Designing a small binder for a FeoA-like protein from Aeropyrum

The chemical problem at this site is that a binder has to satisfy several kinds of surface at once. A strand offers backbone hydrogen bonds, leucines, isoleucines and a methionine offer nonpolar contact, and charged residues lie among them. Covering polar groups costs them their water, so a new contact is not automatically a gain.

The target is the ferrous iron transporter FeoA-like domain-containing protein from Aeropyrum sp.: MGRYGLTIMPLSVARAGSVNVTIREVKVDDELKFRLYYMGLFPGASIRIIRNDGFSPVIVEVQESLIAISRDTADSILVEVEEMW

The starting design is a 94-residue minibinder: NKKKEEEENKVYWPLKFNRKKLEWNVDFGLGDEGPSEEEVRKVNELLEKLAKKYPIDEKTSDEDIIDIVHIIAQKLDPLLKELLRKKREEAEKQ

Modelled complex:
Amino acid sequence: MGRYGLTIMPLSVARAGSVNVTIREVKVDDELKFRLYYMGLFPGASIRIIRNDGFSPVIVEVQESLIAISRDTADSILVEVEEMW
Amino acid sequence: NKKKEEEENKVYWPLKFNRKKLEWNVDFGLGDEGPSEEEVRKVNELLEKLAKKYPIDEKTSDEDIIDIVHIIAQKLDPLLKELLRKKREEAEKQ
Repeated sequence: MGRYGLTIMPLSVARAGSVNVTIREVKVDDELKFRLYYMGLFPGASIRIIRNDGFSPVIVEVQESLIAISRDTADSILVEVEEMW
Repeated sequence: NKKKEEEENKVYWPLKFNRKKLEWNVDFGLGDEGPSEEEVRKVNELLEKLAKKYPIDEKTSDEDIIDIVHIIAQKLDPLLKELLRKKREEAEKQ
């Protein structure tokens, strides 16, 4: 059954193609946090995970931009993903 | 405290490509906590070179755009990591 579930995880481990990815927390210092917010990466923002191979920067789509996020920064961004099952 | 400084220095400078404006950006921020002016220039020069090698225009497919962003991000990532490592080492020598 488990058709619906919302799972919180670091962006660094979220799979490309995951559905309904929402940023829940950005756990970085205030200067980077504000810049990420300005780029559209803020709590409540919807994003798409375009590529995540596990070792390269994670590529996400936010509005009209593609953003490459280092592994270390992605470890500090919590996302909520909808499980399709 | 070293652990404190390491956590505060987990800041990377993300690479952004705006698909509408067809523009690349790395936002280094302000003040003393970012890379030096020479280091910023070095990153921007490499980004400019890469953008010329892998051009994107209005006719470039979404798949190719994503491939190019991936390639450029991979090539920039080691330089950005090295800049962060050097900043951490300088902080430890104070």

All structures and binding outcomes here are computed predictions, and none comes from an experiment.

At the start, the binder's first strand pairs with the target strand around Leu66 and Ala68. Its second strand sits by target Arg35, and its third helix lies across target Ile50, Pro57 and Ile59. Each step makes one change to the parent, meaning the best design so far.

Step 1. According to the structural model, changing glycine 29 to arginine greatly increases binding. Gly29, in the binder's second strand, only grazes target Arg35. The arginine packs against target Asp29 and Leu32 and forms salt bridges with Asp29 and Glu31. Binder Val11 also gains backbone hydrogen bonds to target Ser70 and Asp72, while a few packing contacts elsewhere disappear. The charge suits this acidic patch, but the benefit may come from replacing a flexible glycine with a side chain that steadies the strand and reaches the target. This variant becomes the parent.

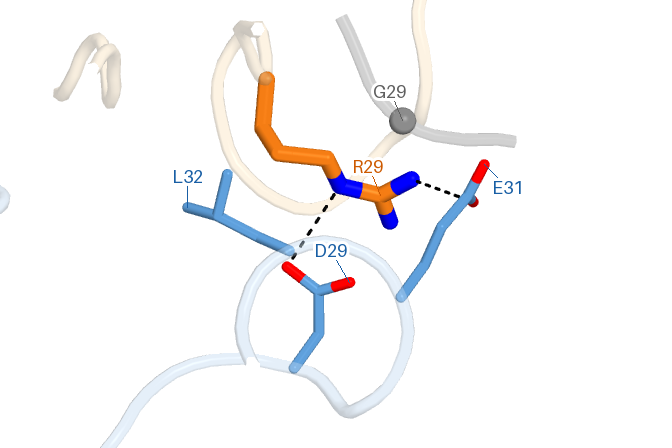
Glycine 29 to arginine near target Asp29, Glu31 and Leu32, with the old binder laid onto the new pose; the old residue is gray, the new one orange and the target's residues blue. Each close-up shows one of several predicted models, with close polar atoms joined by dashes; the text goes by what most predictions agree on, which may be fewer bonds.

Step 2. Changing proline 14 to alanine makes predicted binding stronger. In the binder's first strand, the proline packs on target Leu36 and Met39, and the alanine keeps only Met39. However, binder Lys16 gains a hydrogen bond to the backbone of Met39, and binder Arg19 adds contacts with target Glu61 and Glu64. Proline restricts the backbone and lacks an amide hydrogen, so removing it probably lets the strand settle more comfortably. The parent now carries both Arg29 and Ala14.

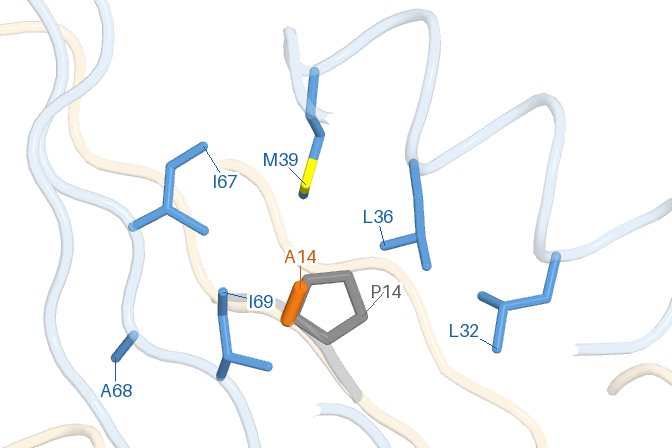
Proline 14 to alanine, with target Leu32, Leu36, Met39, Ile67, Ala68 and Ile69.

Step 3. The model suggests that changing valine 26 to alanine has little effect on recognition of the target. Either side chain merely brushes target Met39 from the second strand, so there is probably little to lose. Binder His70 loses its contact with target Ile59, and binder Gln74 its hydrogen bond to target Ser56, without evident cost. The parent stays.

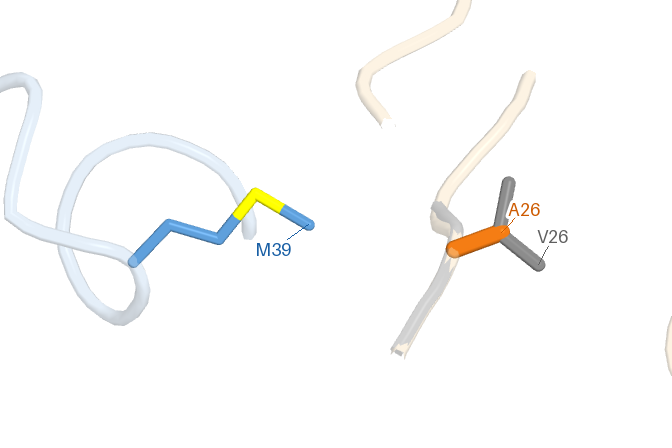
Valine 26 to alanine, beside target Met39.

Step 4. With lysine 20 changed to tryptophan, the modelled binder retains its affinity. Both residues pack against target Glu64 from a binder loop. The large ring finds no additional partner, and neighbouring Arg19 gives up some contact with target Glu61 and Glu64. Positive charge seems dispensable at position 20, but the parent keeps Lys20.

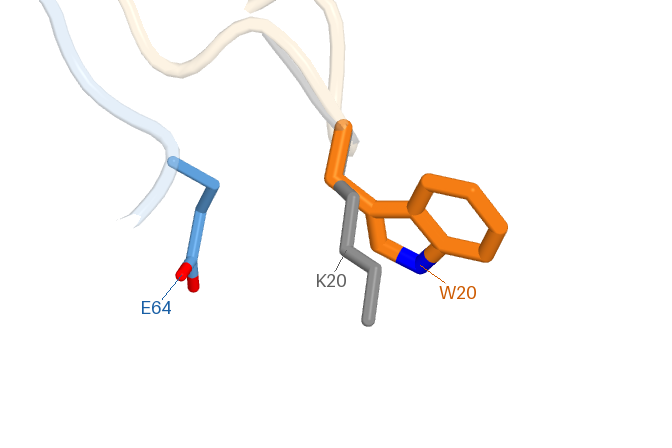
Lysine 20 to tryptophan, beside target Glu64.

Step 5. The glutamine 74 to glycine variant is predicted to keep its affinity. Gln74, on the binder's third helix, hydrogen bonds to target Ser56, whereas glycine makes no lasting contact. Water may replace such a bond at little cost. The change is not carried forward.

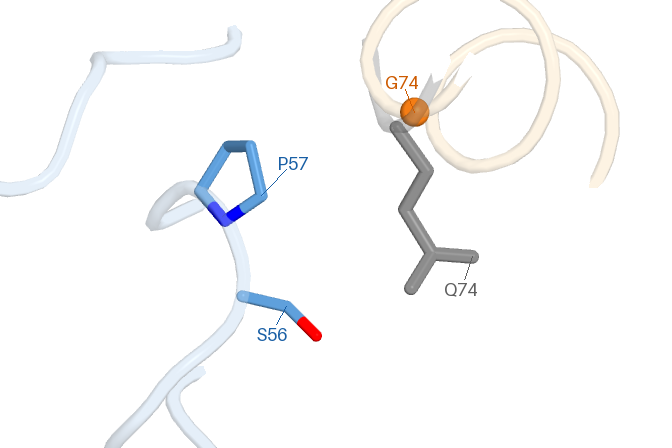
Glutamine 74 to glycine, near target Ser56 and Pro57.

Step 6. Changing aspartate 67 to glycine gives a computed affinity that is essentially conserved. The salt bridge from the third helix to target Arg51 disappears, as does binder Ile66's packing on that arginine. Binder His70, however, leaves target Ile59 to pack against Arg51 and hydrogen bond with it, which may compensate. The parent keeps Asp67.

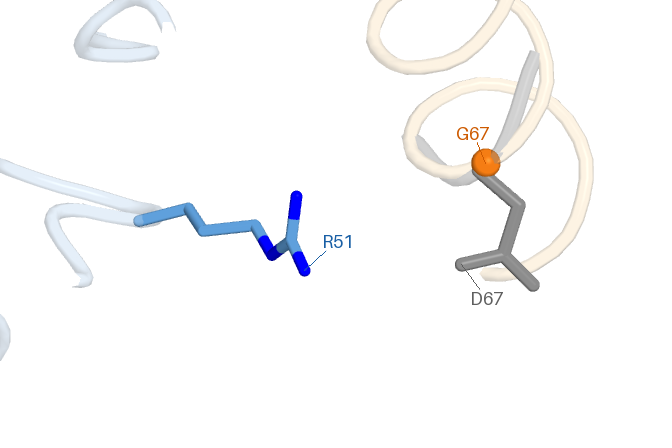
Aspartate 67 to glycine, beside target Arg51.

Step 7. In the structural model, changing isoleucine 65 to threonine leaves binding about where it was. Both side chains make only glancing contact with target Leu66 from the third helix, and the other contacts hold. This position apparently buries too little against the target for its polarity to matter. The parent is unchanged.

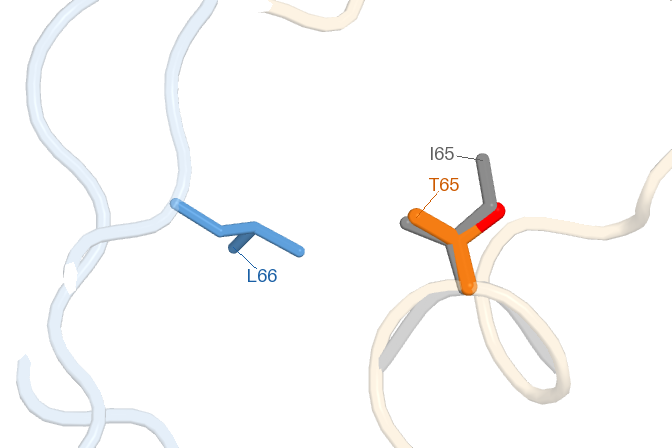
Isoleucine 65 to threonine, near target Leu66.

Step 8. Changing lysine 20 to arginine makes predicted binding no different. The arginine keeps the packing on target Glu64 and adds a salt bridge to it, while binder Arg19 loses a hydrogen bond to that residue's backbone. With lysine, tryptophan and arginine all comparable, this loop position looks permissive. Lys20 stays.

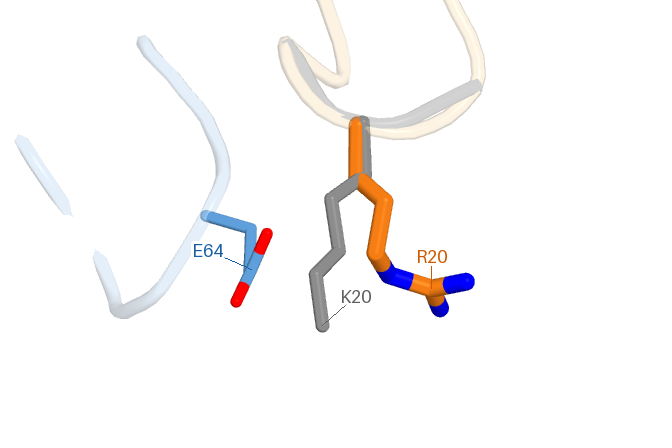
Lysine 20 to arginine, beside target Glu64.

Step 9. The model suggests that changing phenylalanine 17 to tryptophan does not appreciably affect recognition. This first-strand residue pairs with target Leu66 through a backbone hydrogen bond, which either side chain allows. The larger ring adds no contact, and binder Arg19 again loses some of its hold on target Glu61 and Glu64. The parent keeps Phe17.

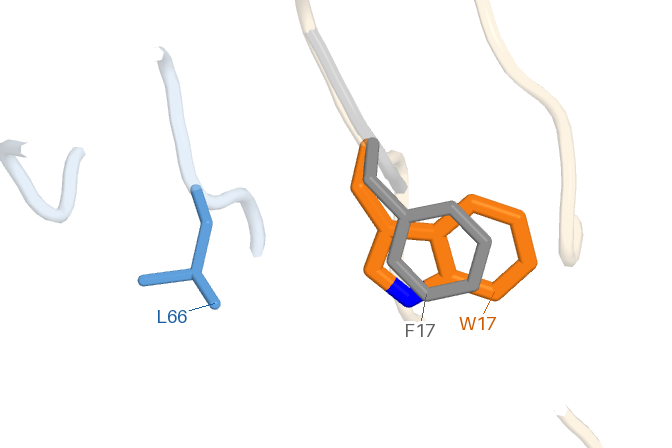
Phenylalanine 17 to tryptophan, beside target Leu66.

Step 10. When asparagine 18 is changed to phenylalanine, the modelled binder loses a great deal of affinity. Asn18, in the first strand, only lightly touches target Glu64 and Ser65. The phenylalanine has no steady target contact, and the whole pose shifts. Binder Val11 loses its hydrogen bond to target Ser70, and binder Tyr12 comes off target Asp72 and Thr73. The asparagine's own contacts do not explain so large an effect, but it may support the local backbone shape in a way a bulky nonpolar residue cannot. The change is dropped.

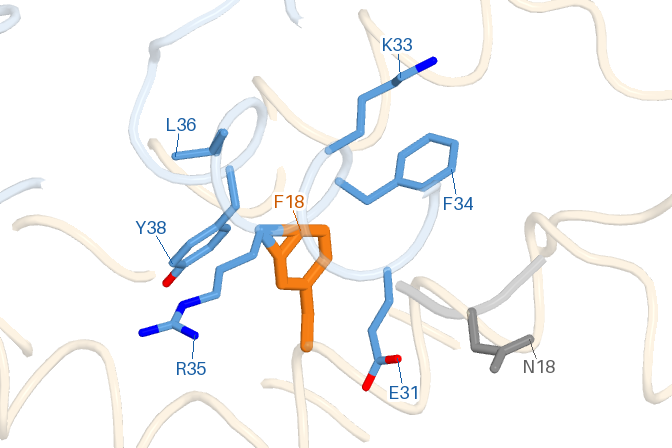
Asparagine 18 to phenylalanine, with the old binder laid onto the new pose and target Glu31, Lys33, Phe34, Arg35, Leu36 and Tyr38 drawn.

Step 11. The tryptophan 13 to tyrosine variant keeps its predicted affinity. In the first strand, Trp13 packs on target Pro57, Ala68 and Ser70 and makes backbone hydrogen bonds to Ser70 and Thr73. Tyrosine preserves all of this except the Ala68 contact, although binder Gln74 lets go of target Ser56. The smaller aromatic ring seems sufficient. Trp13 stays in the parent.

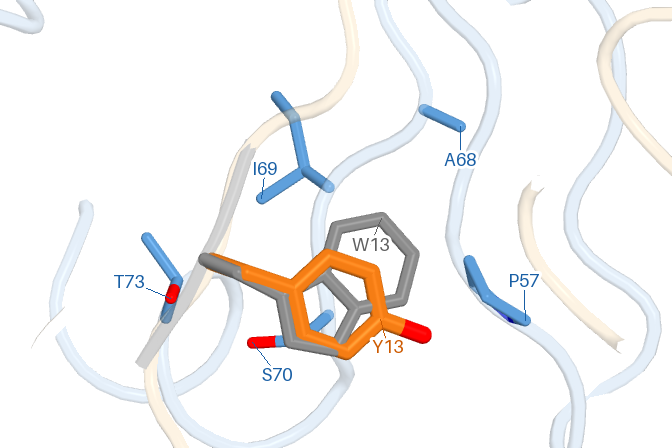
Tryptophan 13 to tyrosine, with target Pro57, Ala68, Ile69, Ser70 and Thr73.

Step 12. Changing isoleucine 66 to valine gives a computed affinity close to the parent's. Valine is one carbon smaller but still packs against target Ile50 and Arg51 from the third helix, so either branched hydrophobic residue appears adequate. The parent keeps Ile66.

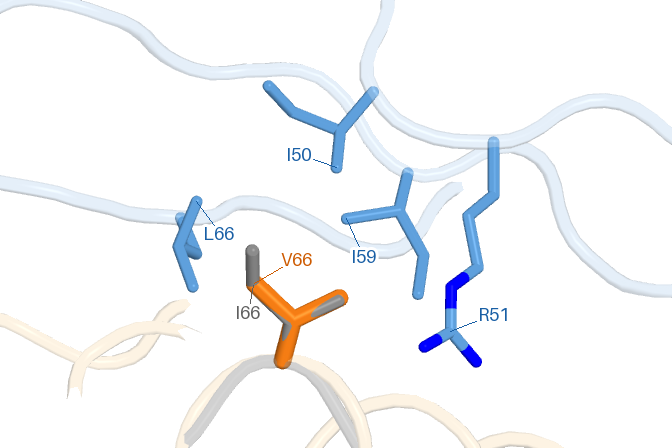
Isoleucine 66 to valine, with target Ile50, Arg51, Ile59 and Leu66.

Step 13. According to the model, changing aspartate 27 to glutamate leaves binding much the same. From the second strand, both acids form a salt bridge with target Arg35 and pack on Arg35 and Met39. The flexible arginine can presumably accommodate either length. Asp27 stays.

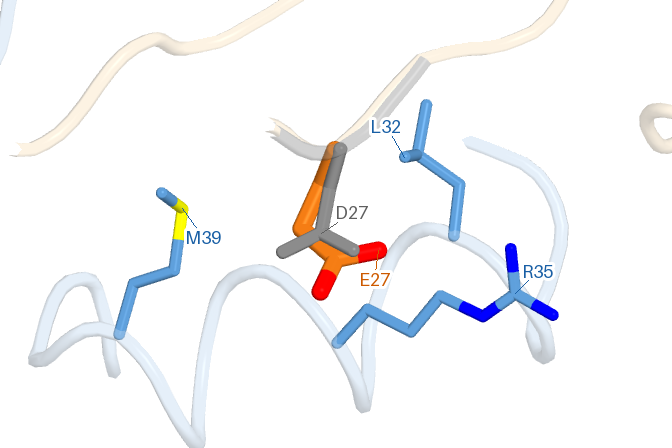
Aspartate 27 to glutamate, with target Leu32, Arg35 and Met39.

Step 14. Changing phenylalanine 17 to isoleucine makes no real difference to predicted binding. Isoleucine keeps the backbone bond to target Leu66 and adds packing against it. Binder Arg19 gains contacts with target Gln63 and Glu64, while binder His70 loses target Ile59. As in step 9, the backbone pairing seems to matter more than which hydrophobic side chain is present. The parent is unchanged.

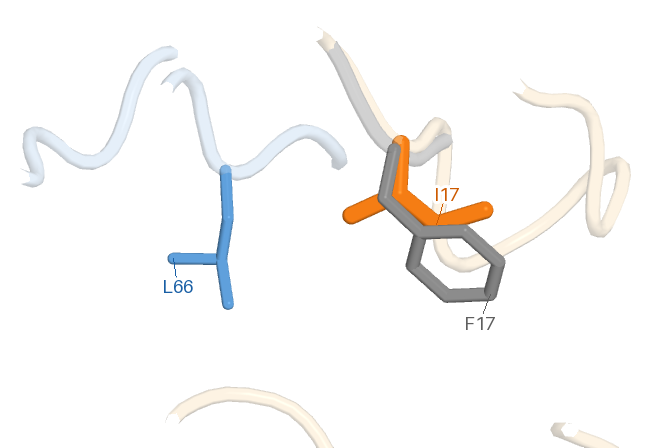
Phenylalanine 17 to isoleucine, beside target Leu66.

Step 15. The model suggests that changing arginine 29 to valine leaves recognition largely intact. In the current parent, the arginine packs on target Asp29 and forms a salt bridge with it. Valine gives that up and packs on target Leu32 instead. The large gain in step 1 therefore need not depend on charge, since a strand-friendly side chain that reaches this patch appears to do as well. Arg29 is kept.

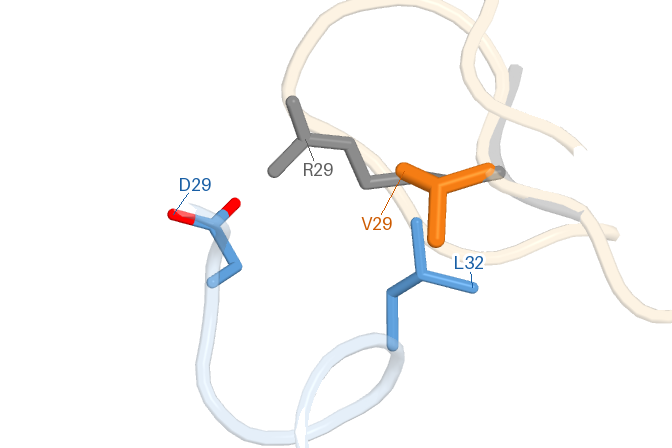
Arginine 29 to valine, near target Asp29 and Leu32.

Step 16. With asparagine 18 changed to leucine, the binder is predicted to lose much of its affinity. The parent's asparagine just grazes target Glu64 and Ser65, and the variant cannot be placed reliably on the target, so its contacts cannot be interpreted. Together with step 10, this hints that the position needs asparagine's polarity or backbone preferences, though the cause remains uncertain. The parent keeps Asn18.

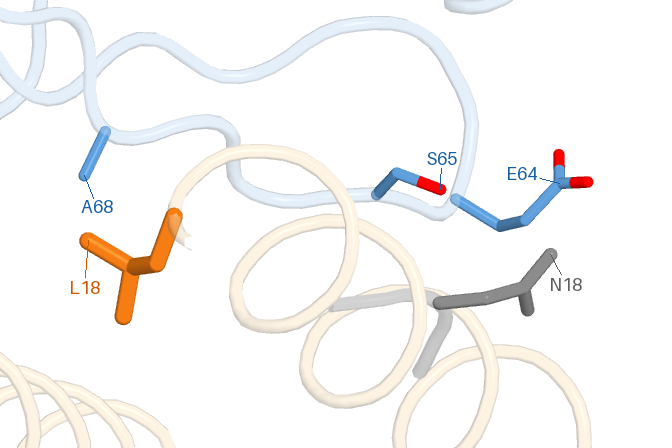
Asparagine 18 to leucine, with the variant laid onto the earlier design's pose, near target Glu64, Ser65 and Ala68.

The best design overall is the one from step 2, combining glycine 29 to arginine with proline 14 to alanine. It is predicted to bind far better than the starting design, and its interface is modelled with confidence.

Final sequence: NKKKEEEENKVYWALKFNRKKLEWNVDFRLGDEGPSEEEVRKVNELLEKLAKKYPIDEKTSDEDIIDIVHIIAQKLDPLLKELLRKKREEAEKQ

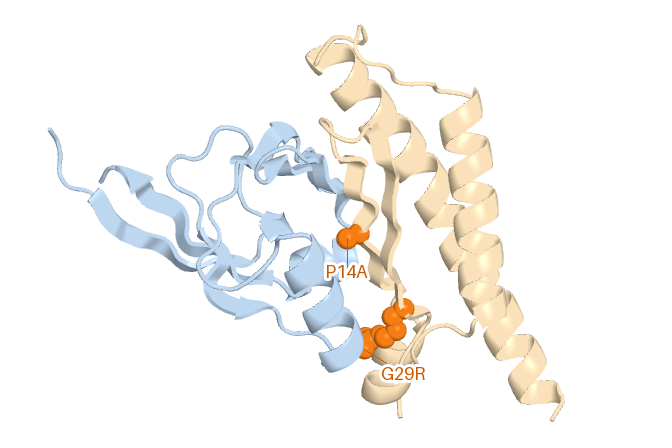
The final complex, with the target pale blue, the binder pale orange and the side chains that differ from the start as orange spheres.

So what does this target want? The predictions favor a binder strand that pairs with its own: binder Trp13 with target Ser70, Leu15 with Ala68, Phe17 with Leu66, and loop residue Arg19 with Glu64. Along that strand, they favor alanine over proline at 14, and accept either aromatic tried at 13 and several hydrophobic residues at 17. In the second strand, arginine or valine suits position 29, and either acid at 27 meets target Arg35.

The third helix supplies nonpolar packing through binder Ile66, Val69 and Ala73 against target Ile50, Ile59, Leu66 and Pro57, although of these only position 66 is varied here. The polar contacts of binder Asp67 and Gln74 look individually expendable, and positions 20, 26 and 65 tolerate the changes tried. What the predictions advise against is glycine at 29, proline at 14, and a bulky hydrophobic residue in place of Asn18, even though that asparagine makes so little contact with the target.